# Mutating a minibinder against a PHB depolymerase family esterase, step by step

Target, a PHB depolymerase family esterase from Sphingomonadaceae: MLSIREMIATMVSRHAIDPDRVFVTGLSAGGAMASALLATYPDVFAGGAIVAGLPFGAAGTVGQAFERMRGAGHVDAERYAELVRAASDHRGRWPAVSIWHGSAGATVASGNADAILGQWLTLHGAGPEPDRHDVVDGAIHRSWRDGSGRVCVEDYRIAGMGHGTPLATAGSRACGVPTAYMLDVGISSTWHSAARWGLLDTGAATEAGCQPDGTEDVQPRPSPSPSVHAGSGIQDTIEAALRSAGLMR
Starting design, a minibinder of 63 residues: MIKVDVLKARIPTGKNSGQLFYKLIFEFDGFTIDVYLKSTEISTEESSDDPNKPVKIKEEIKL

Predicted structure:
């Protein structure tokens, strides 16, 4: 994680980056890593989108990660918030966090989205009731605002979606090409995240989240296997995420 | 080893017209992380022939 911070600092120094406009996102193991980055470097990131991820500090071993993925063994929201406060000496404004989760995903149980939500609501000092509760492109959306009026926490819950990144292939908010882990469900997390972060204007959708050809801007597929619990590939991916986040010895 | 790609785009219209943003794609073993960075710089040159297709650039990032 230190190398990521250093690479961002290099970009900030070279390209007139607004230091209040740096954001992170990831899916599954990448979502758990996004959680860790937001918790550990709240002075670097203004916000992030955690897609089908885990709360920060949920696991320090592969075995614990599998337990948390099943929705078991979570601590309460105040303990999770305490883990974030212990991860740095940060005293300023916390990052704004967007949470994305499908209700049919078996690989990472939806209780993980609840745990992430509780972790960040507690950090922001937000109450349990959202300021807004509506339907956005078919997803159940909730948002909470801080005292400045900024949306500090929000979540999107997509009924019937399996494990993956939500996208839309049609309409004015279309973004992305369907793959095994890029799921066409009528709402794009990439589009909505970019809009939240002020990276869009009318018709200025980021191509980095949308594939013109599907090759240059497509990440290697997120490594989590949705249906395999003890496969060596999944175990290696979880171990890599824990080591990269500094959570595993 | 972390593999990093850098992409650049320009906002073509609206209040932020001409401002740049960057996307860093960090490839780990088995997963990725995307980082978005918004610049306050307004491009005085065309950074892309198509504003909806960000251009991959060569950027050496020293650790």
């Amino acid at each position: 994680m230190l190398s990521i911070r250093e690479m961002i600092a290099t970009m900030v120094s070279r390209h007139a980056i607004d230091p209040d406009r740096v954001f992170v996102t990831g899916l599954s193991a990448g979502g758990a890593m996004a959680s860790a980055l937001l918790a550990t470097y709240p002075d670097v990131f203004a916000g992030g989108a955690i897609v089908a991820g885990l709360p920060f500090g949920a696991a320090g071993t592969v075995g614990q990660a599998f337990e948390r993925m099943r929705g078991a063994g979570h601590v309460d929201a105040e303990r999770y918030a305490e883990l974030v406060r212990a991860a740095s000496d940060h005293r300023g404004r916390w990052p704004a966090v967007s949470i994305w989760h499908g209700s049919a995903g078996a690989t990472v149980a939806s209780g993980n989205a609840d745990a992430i939500l509780g972790q960040w609501l507690t950090l922001h000092g937000a109450g349990p009731e959202p300021d807004r509760h509506d339907v956005v492109d078919g997803a159940i959306h909730r948002s909470w605002r801080d005292g400045s009026g900024r949306v500090c926490v929000e979540d999107y819950r997509i009924a019937g979606m399996g494990h993956g990144t939500p996208l839309a292939t049609a309409g004015s908010r279309a973004c992305g090409v369907p793959t095994a882990y890029m799921l066409d469900v009528g709402i794009s997390s990439t589009w909505h995240s970019a809009a939240r972060w002020g990276l869009l204007d009318t018709g200025a959708a980021t191509e980095a989240g949308c594939q013109p050809d599907g090759t240059e801007d497509v990440q290697p597929r997120p490594s989590p296997s949705p249906s395999v619990h003890a496969g060596s590939g999944i175990q290696d991916t979880i171990e890599a995420a824990l080591r990269s986040a500094g959570l595993m010895r | 080893m972390i593999k990093v790609d850098v992409l650049k785009a320009r906002i073509p219209t609206g209040k932020n017209s001409g401002q740049l943003f960057y996307k860093l794609i960090f490839e780990f073993d088995g997963f990725t992380i995307d980082v978005y960075l918004k610049s306050t710089e307004i491009s005085t040159e065309e950074s892309s022939d198509d504003p909806n297709k960000p251009v991959k650039i060569k950027e050496e990032i020293k650790l």

Every structure and every change in binding described here is computed; none has been measured in the lab.

**Step 1.** We take the starting design as the template and make I11K + P54F + K56E. I11, on the binder's first strand, grazes the target's G198, L199 and D201. P54 and K56, both in loops, have no steady contact. The modelled interaction is essentially unchanged, so the template stays as it is. K11 and F54 both reach the target's L200, but elsewhere the binder's Y22 loses its hydrogen bond to the target's H15, and T40 loses one to the backbone of A16. Perhaps the new contacts and the lost ones roughly cancel.

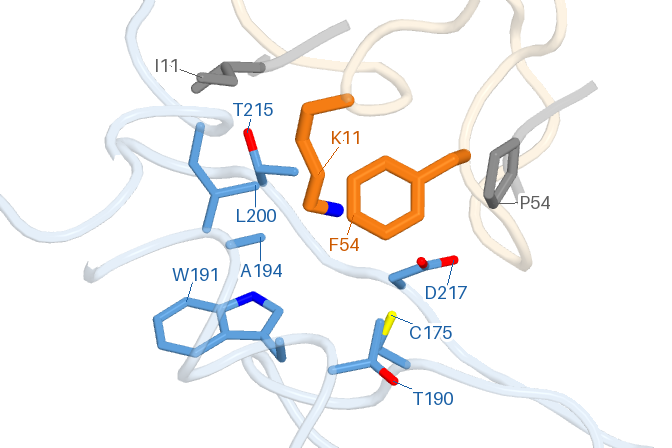
I11K and P54F near the target's C175, T190, W191, A194, L200, T215 and D217, with the old side chains gray, the new ones orange, the target's residues blue, and the old binder laid onto the new pose. In every panel, a dashed line is a polar contact in that particular model; the description keeps to bonds found in a majority of the models.

**Step 2.** Next come L7I + F21Y + K23G. L7, on strand 1, touches nothing on the target. On strand 2, F21 rests against the target's L199, and K23 brushes D217. No real change in affinity is expected, and the template is kept. Y21 still covers L199, while I7 and G23 make no steady contact. Tyrosine keeps the aromatic ring, which probably explains why L199 stays covered.

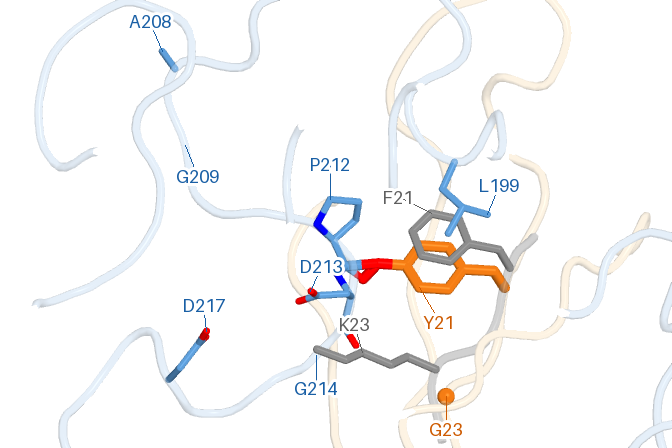
F21Y and K23G near the target's L199, A208, G209, P212, D213, G214 and D217.

**Step 3.** The mutations are F21L + E27K + E41D. F21 again sits on the target's L199. E27, on strand 2, faces no target residue, and E41, in a loop, skims H15 and A16. The modelled interface neither improves nor deteriorates, and the template stands. L21 holds on to L199, K27 finds nothing, and D41 skims the same two residues. Leucine is still greasy, so it can plausibly stand in for phenylalanine here.

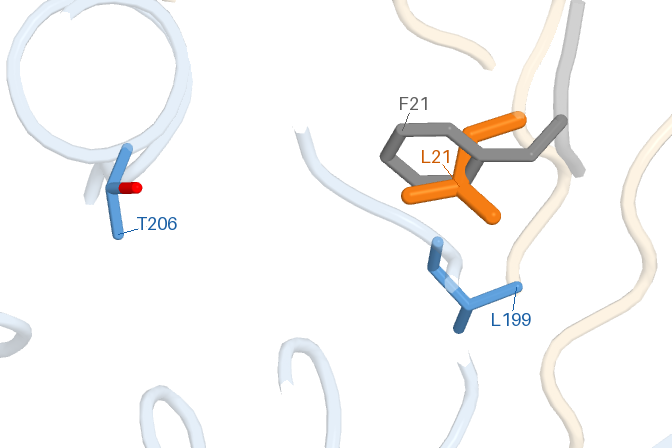
F21L near the target's L199 and T206.

**Step 4.** Now K38I + N52F. K38, on strand 3, pairs through its backbone with the target's D18 and R21, and its side chain lies against R21 and L199. N52, in a loop, only grazes E207. This pair is expected to enhance affinity, and both mutations enter the template. I38 keeps the backbone pairing and adds contact with the target's F23. F52 now meets C175, T190, W191, A194 and L200. A large aromatic side chain probably suits this mostly nonpolar patch better than a small polar one, but the two mutations arrive together and the gain cannot be divided between them.

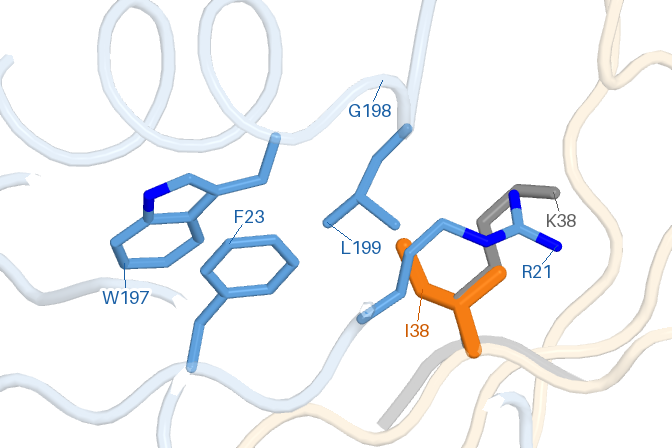
K38I near the target's R21, F23, W197, G198 and L199.

**Step 5.** On the new template we try I33V + F52N. I33, on strand 3, touches the target's G30 and M33; F52 fills the patch just described. The modelled interaction gets weaker, and neither mutation is kept. V33 holds M33 but loses G30, and N52 merely brushes Q211 and P212. Both replacements are smaller, so lost nonpolar contact is the likely reason, with the shares unknown.

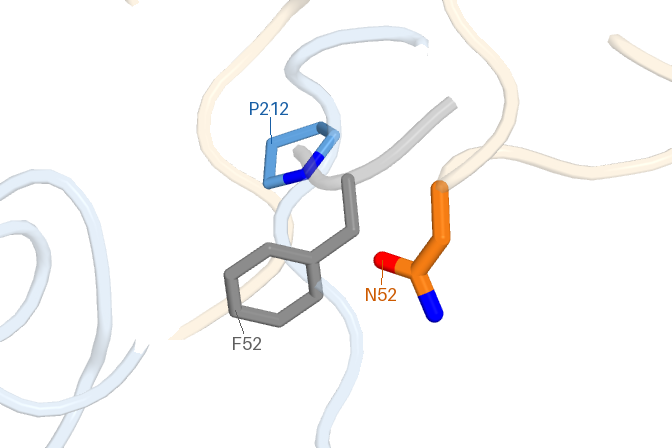
F52N near the target's P212, with the old binder laid onto the new pose.

**Step 6.** Here we make F31Y + E59R. F31, on strand 3, lies against the target's A29, G30, M33, T237 and A241. E59, in the loop near the binder's end, touches M11, forms a salt bridge with R14 and hydrogen-bonds to H15. Predicted affinity holds level, and the template does not move. Y31 keeps all of F31's contacts, whereas R59 has none. An arginine facing the target's R14 would be expected to cost something through like charge, yet no net cost appears, and the contacts do not say why.

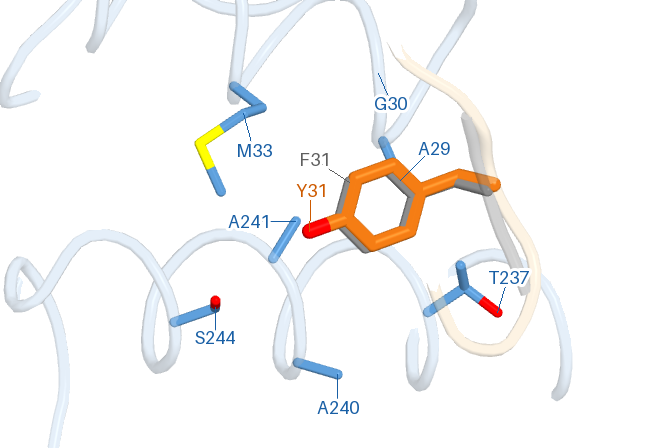
F31Y near the target's A29, G30, M33, T237, A240, A241 and S244.

**Step 7.** The mutations are Q19D + Y22L, both on strand 2. Q19 hydrogen-bonds to the target's R21. Y22 lies against M11, H15 and I17 and also hydrogen-bonds to H15. This step is expected to reduce affinity sharply, and the template is retained. D19 does form a salt bridge with R21, but L22 loses M11 and the hydrogen bond to H15. Losing tyrosine's ring and its polar group together is a plausible cause, though Q19D cannot be cleared.

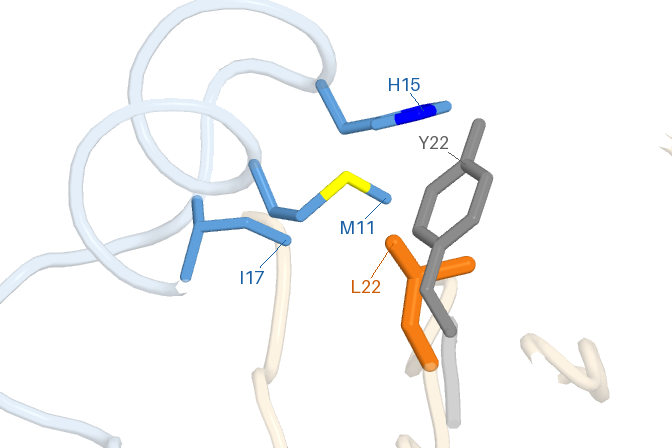
Y22L near the target's M11, H15 and I17.

**Step 8.** Three loop mutations: P51G + F52L + I61L. P51 skims the target's L199 and L200, F52 fills its patch, and I61 touches M7, T10 and M11. The modelled interface deteriorates, and the template remains. L61 keeps all of its contacts, while G51 and L52 have none that last. Leucine is greasy but smaller than phenylalanine and not aromatic, which may be why it fails to hold the patch.

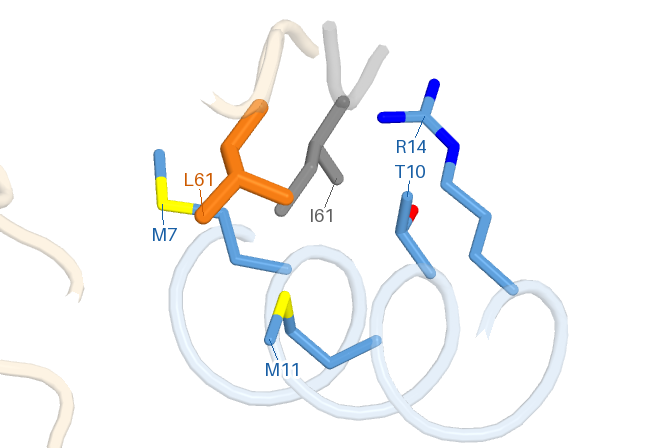
I61L near the target's M7, T10, M11 and R14.

**Step 9.** Next, I38T + I61R + K62M. I38 pairs with the target's D18 and R21 through its backbone and covers R21, F23 and L199. I61 touches M7, T10 and M11, and K62 touches nothing steadily. Affinity is predicted to stay about where it was, so the template is unchanged. T38 keeps the backbone pairing but, of the side-chain contacts, only R21. R61 makes no contact, while M62 picks up S3 and M7. The greasy M62 may make up for part of what I61 gave.

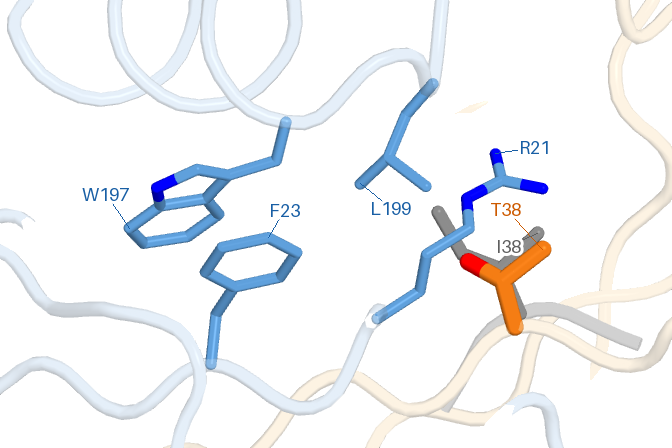
I38T near the target's R21, F23, W197 and L199.

**Step 10.** We make V4A + F21L + L24F. V4, on strand 1, skims the target's M7; F21 covers L199; L24, on strand 2, touches M11. The modelled interaction weakens, and all three are dropped. A4 still skims M7, L21 still covers L199, and F24 even adds M7 to M11. The contacts do not explain this loss.

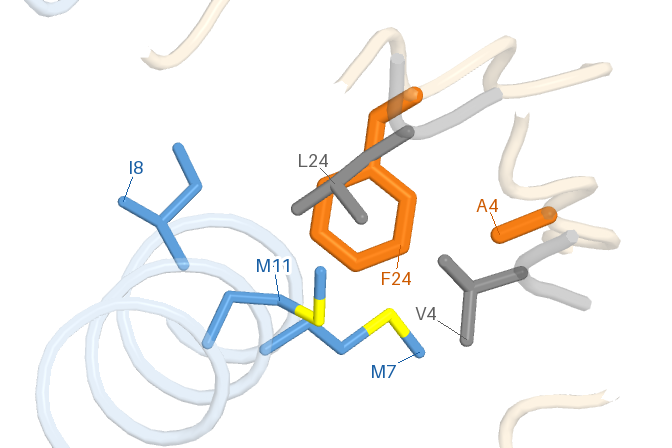
V4A and L24F near the target's M7, I8 and M11.

**Step 11.** The mutations are D34E + Y36W + P51L. On strand 3, D34 pairs backbone to backbone with the target's T25, and Y36 does the same with F23 while its side chain covers W197 and L199. P51 skims L199 and L200. No shift in affinity is expected, and the template carries on as before. E34 and W36 keep their pairing, W36 also reaches T190, S193 and A194, and L51 settles on L199. More aromatic surface brings more contact here, but no predicted gain.

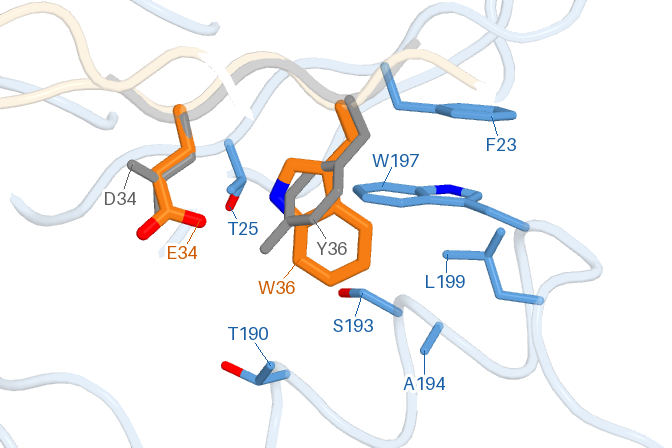
D34E and Y36W near the target's F23, T25, T190, S193, A194, W197 and L199.

**Step 12.** Now I2K + T13S + K58D. I2, on strand 1, and K58, in a loop, have no steady contact. T13, in a loop, hydrogen-bonds to the backbone of the target's D201. The modelled interface improves, and all three mutations join the template. S13 gives up that hydrogen bond and only skims L200, D201 and A204, and K2 and D58 still touch nothing. Elsewhere, the binder's M1 now meets M7 and V6 meets M11. A negative D58 in the neighbourhood of the target's positive R14 may help, but the contacts do not settle it.

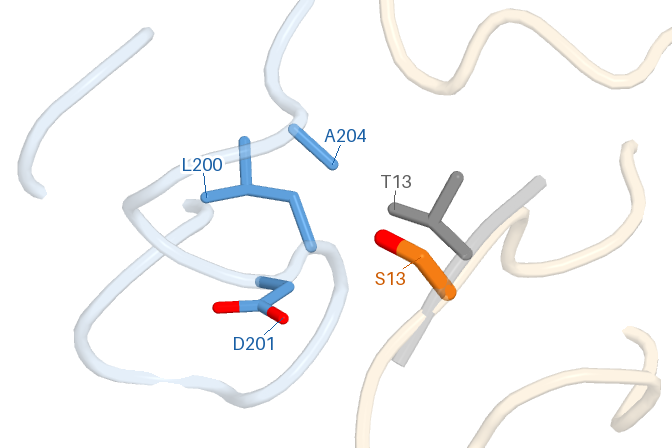
T13S near the target's L200, D201 and A204.

**Step 13.** We try S13T + D29N + D50F, all in loops. S13 skims the target's L200, D201 and A204, D29 brushes T237, and D50 touches nothing. Affinity is expected to fall heavily, so the template keeps S13, D29 and D50. N29 gains A241 and a hydrogen bond to S244, T13 only brushes D201, and F50 finds no partner. The binder also shifts, losing M1's contact with M7, V6's with M11 and N16's hydrogen bond to R21. Those losses may outweigh N29's gains, but no single mutation can be blamed.

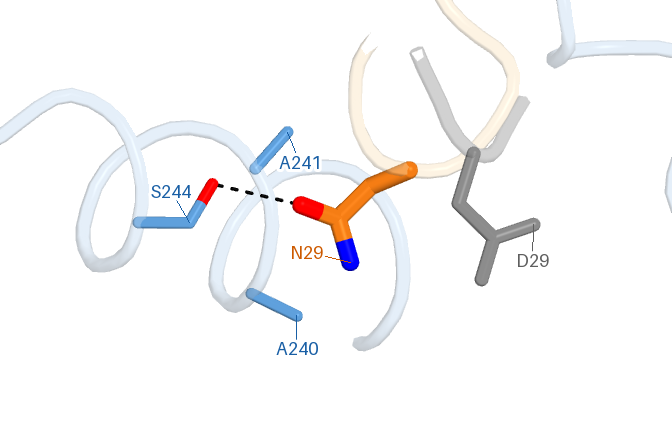
D29N near the target's A240, A241 and S244.

**Step 14.** Here F21I + D50M. F21 covers the target's L199, and D50 has no contact. The modelled interaction gets weaker, and the template is left alone. I21 still covers L199, and M50 touches nothing. The binder shifts again, and the same contacts from M1, V6 and N16 disappear. What happens at position 21 itself does not account for the drop.

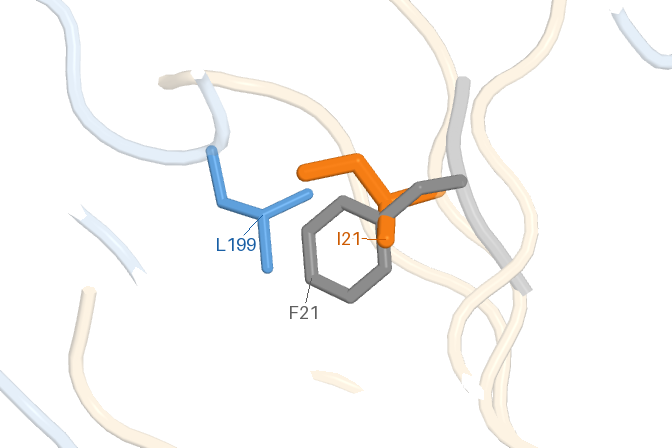
F21I near the target's L199.

**Step 15.** The mutations are F31M + K53Q. F31 lies against the target's A29, G30, M33, T237 and A241; K53, in a loop, touches nothing. This is expected to reduce affinity, and F31 and K53 stay in the template. M31 keeps every contact but T237, and Q53 remains free of the target. Methionine is greasy but has no aromatic ring, a likely reason, since tyrosine was tolerated at this position.

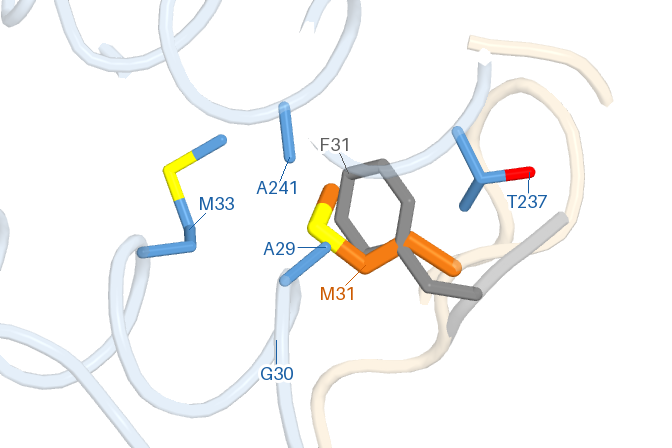
F31M near the target's A29, G30, M33, T237 and A241.

**Step 16.** We make M1W + F31L + E59D. M1, at the start of the chain, touches the target's M7; F31 sits as before; E59 touches M11, bridges to R14 and hydrogen-bonds to H15. The modelled interface deteriorates badly, and none of the three is adopted. W1 gains G30, M33, A241 and A245, plus hydrogen bonds to A241 and S244. L31 is left with T237 alone, and D59 keeps only the salt bridge. The bulky W1 may be taking over surface that F31 used to cover.

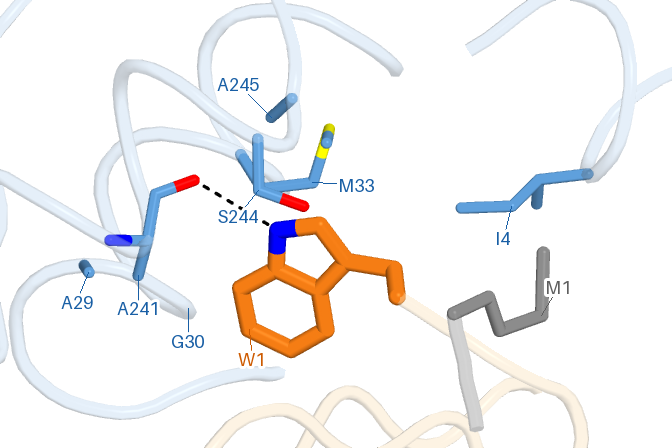
M1W near the target's I4, A29, G30, M33, A241, S244 and A245.

The best design overall is therefore the template from step 12, which carries I2K + T13S + K38I + N52F + K58D and is predicted to bind far more strongly than the starting design.

Final design: MKKVDVLKARIPSGKNSGQLFYKLIFEFDGFTIDVYLISTEISTEESSDDPFKPVKIDEEIKL

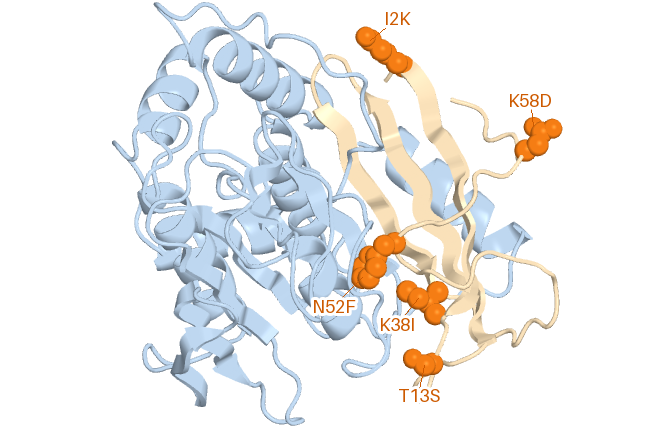
The whole final complex, with the target pale blue, the binder pale orange, and the side chains that differ from the start shown as orange spheres.

**What this target wants from a binder**

The predictions favor large aromatic side chains at two binder positions. Position 52 wants phenylalanine against the target's C175, T190, W191, A194 and L200; asparagine and leucine both lose that patch, and both come with weaker predictions. Position 31 wants a ring over A29, G30, M33, T237 and A241: tyrosine is tolerated, while methionine and leucine accompany losses. Tyrosine at 22, beside M11, H15 and I17, also looks worth keeping, and so does isoleucine at 33, though each was tested only alongside another mutation.

Other positions are more forgiving. Strand 3 pairs with the target's edge through its backbone at 34, 36 and 38, so side chains there can vary: 36 accepts tyrosine or tryptophan, and 38 accepts isoleucine or threonine. Position 21 needs something greasy on L199, and phenylalanine is the safest choice. The salt bridge from E59 to R14 looks sensible but not decisive.

What to avoid, as far as these predictions go, is shrinking the side chains at 52 and 31, and putting greasy residues at 50, where neither phenylalanine nor methionine finds a partner and both come with losses. New contacts alone are a poor guide: N29 and W1 both gain them in designs that are predicted to bind much worse.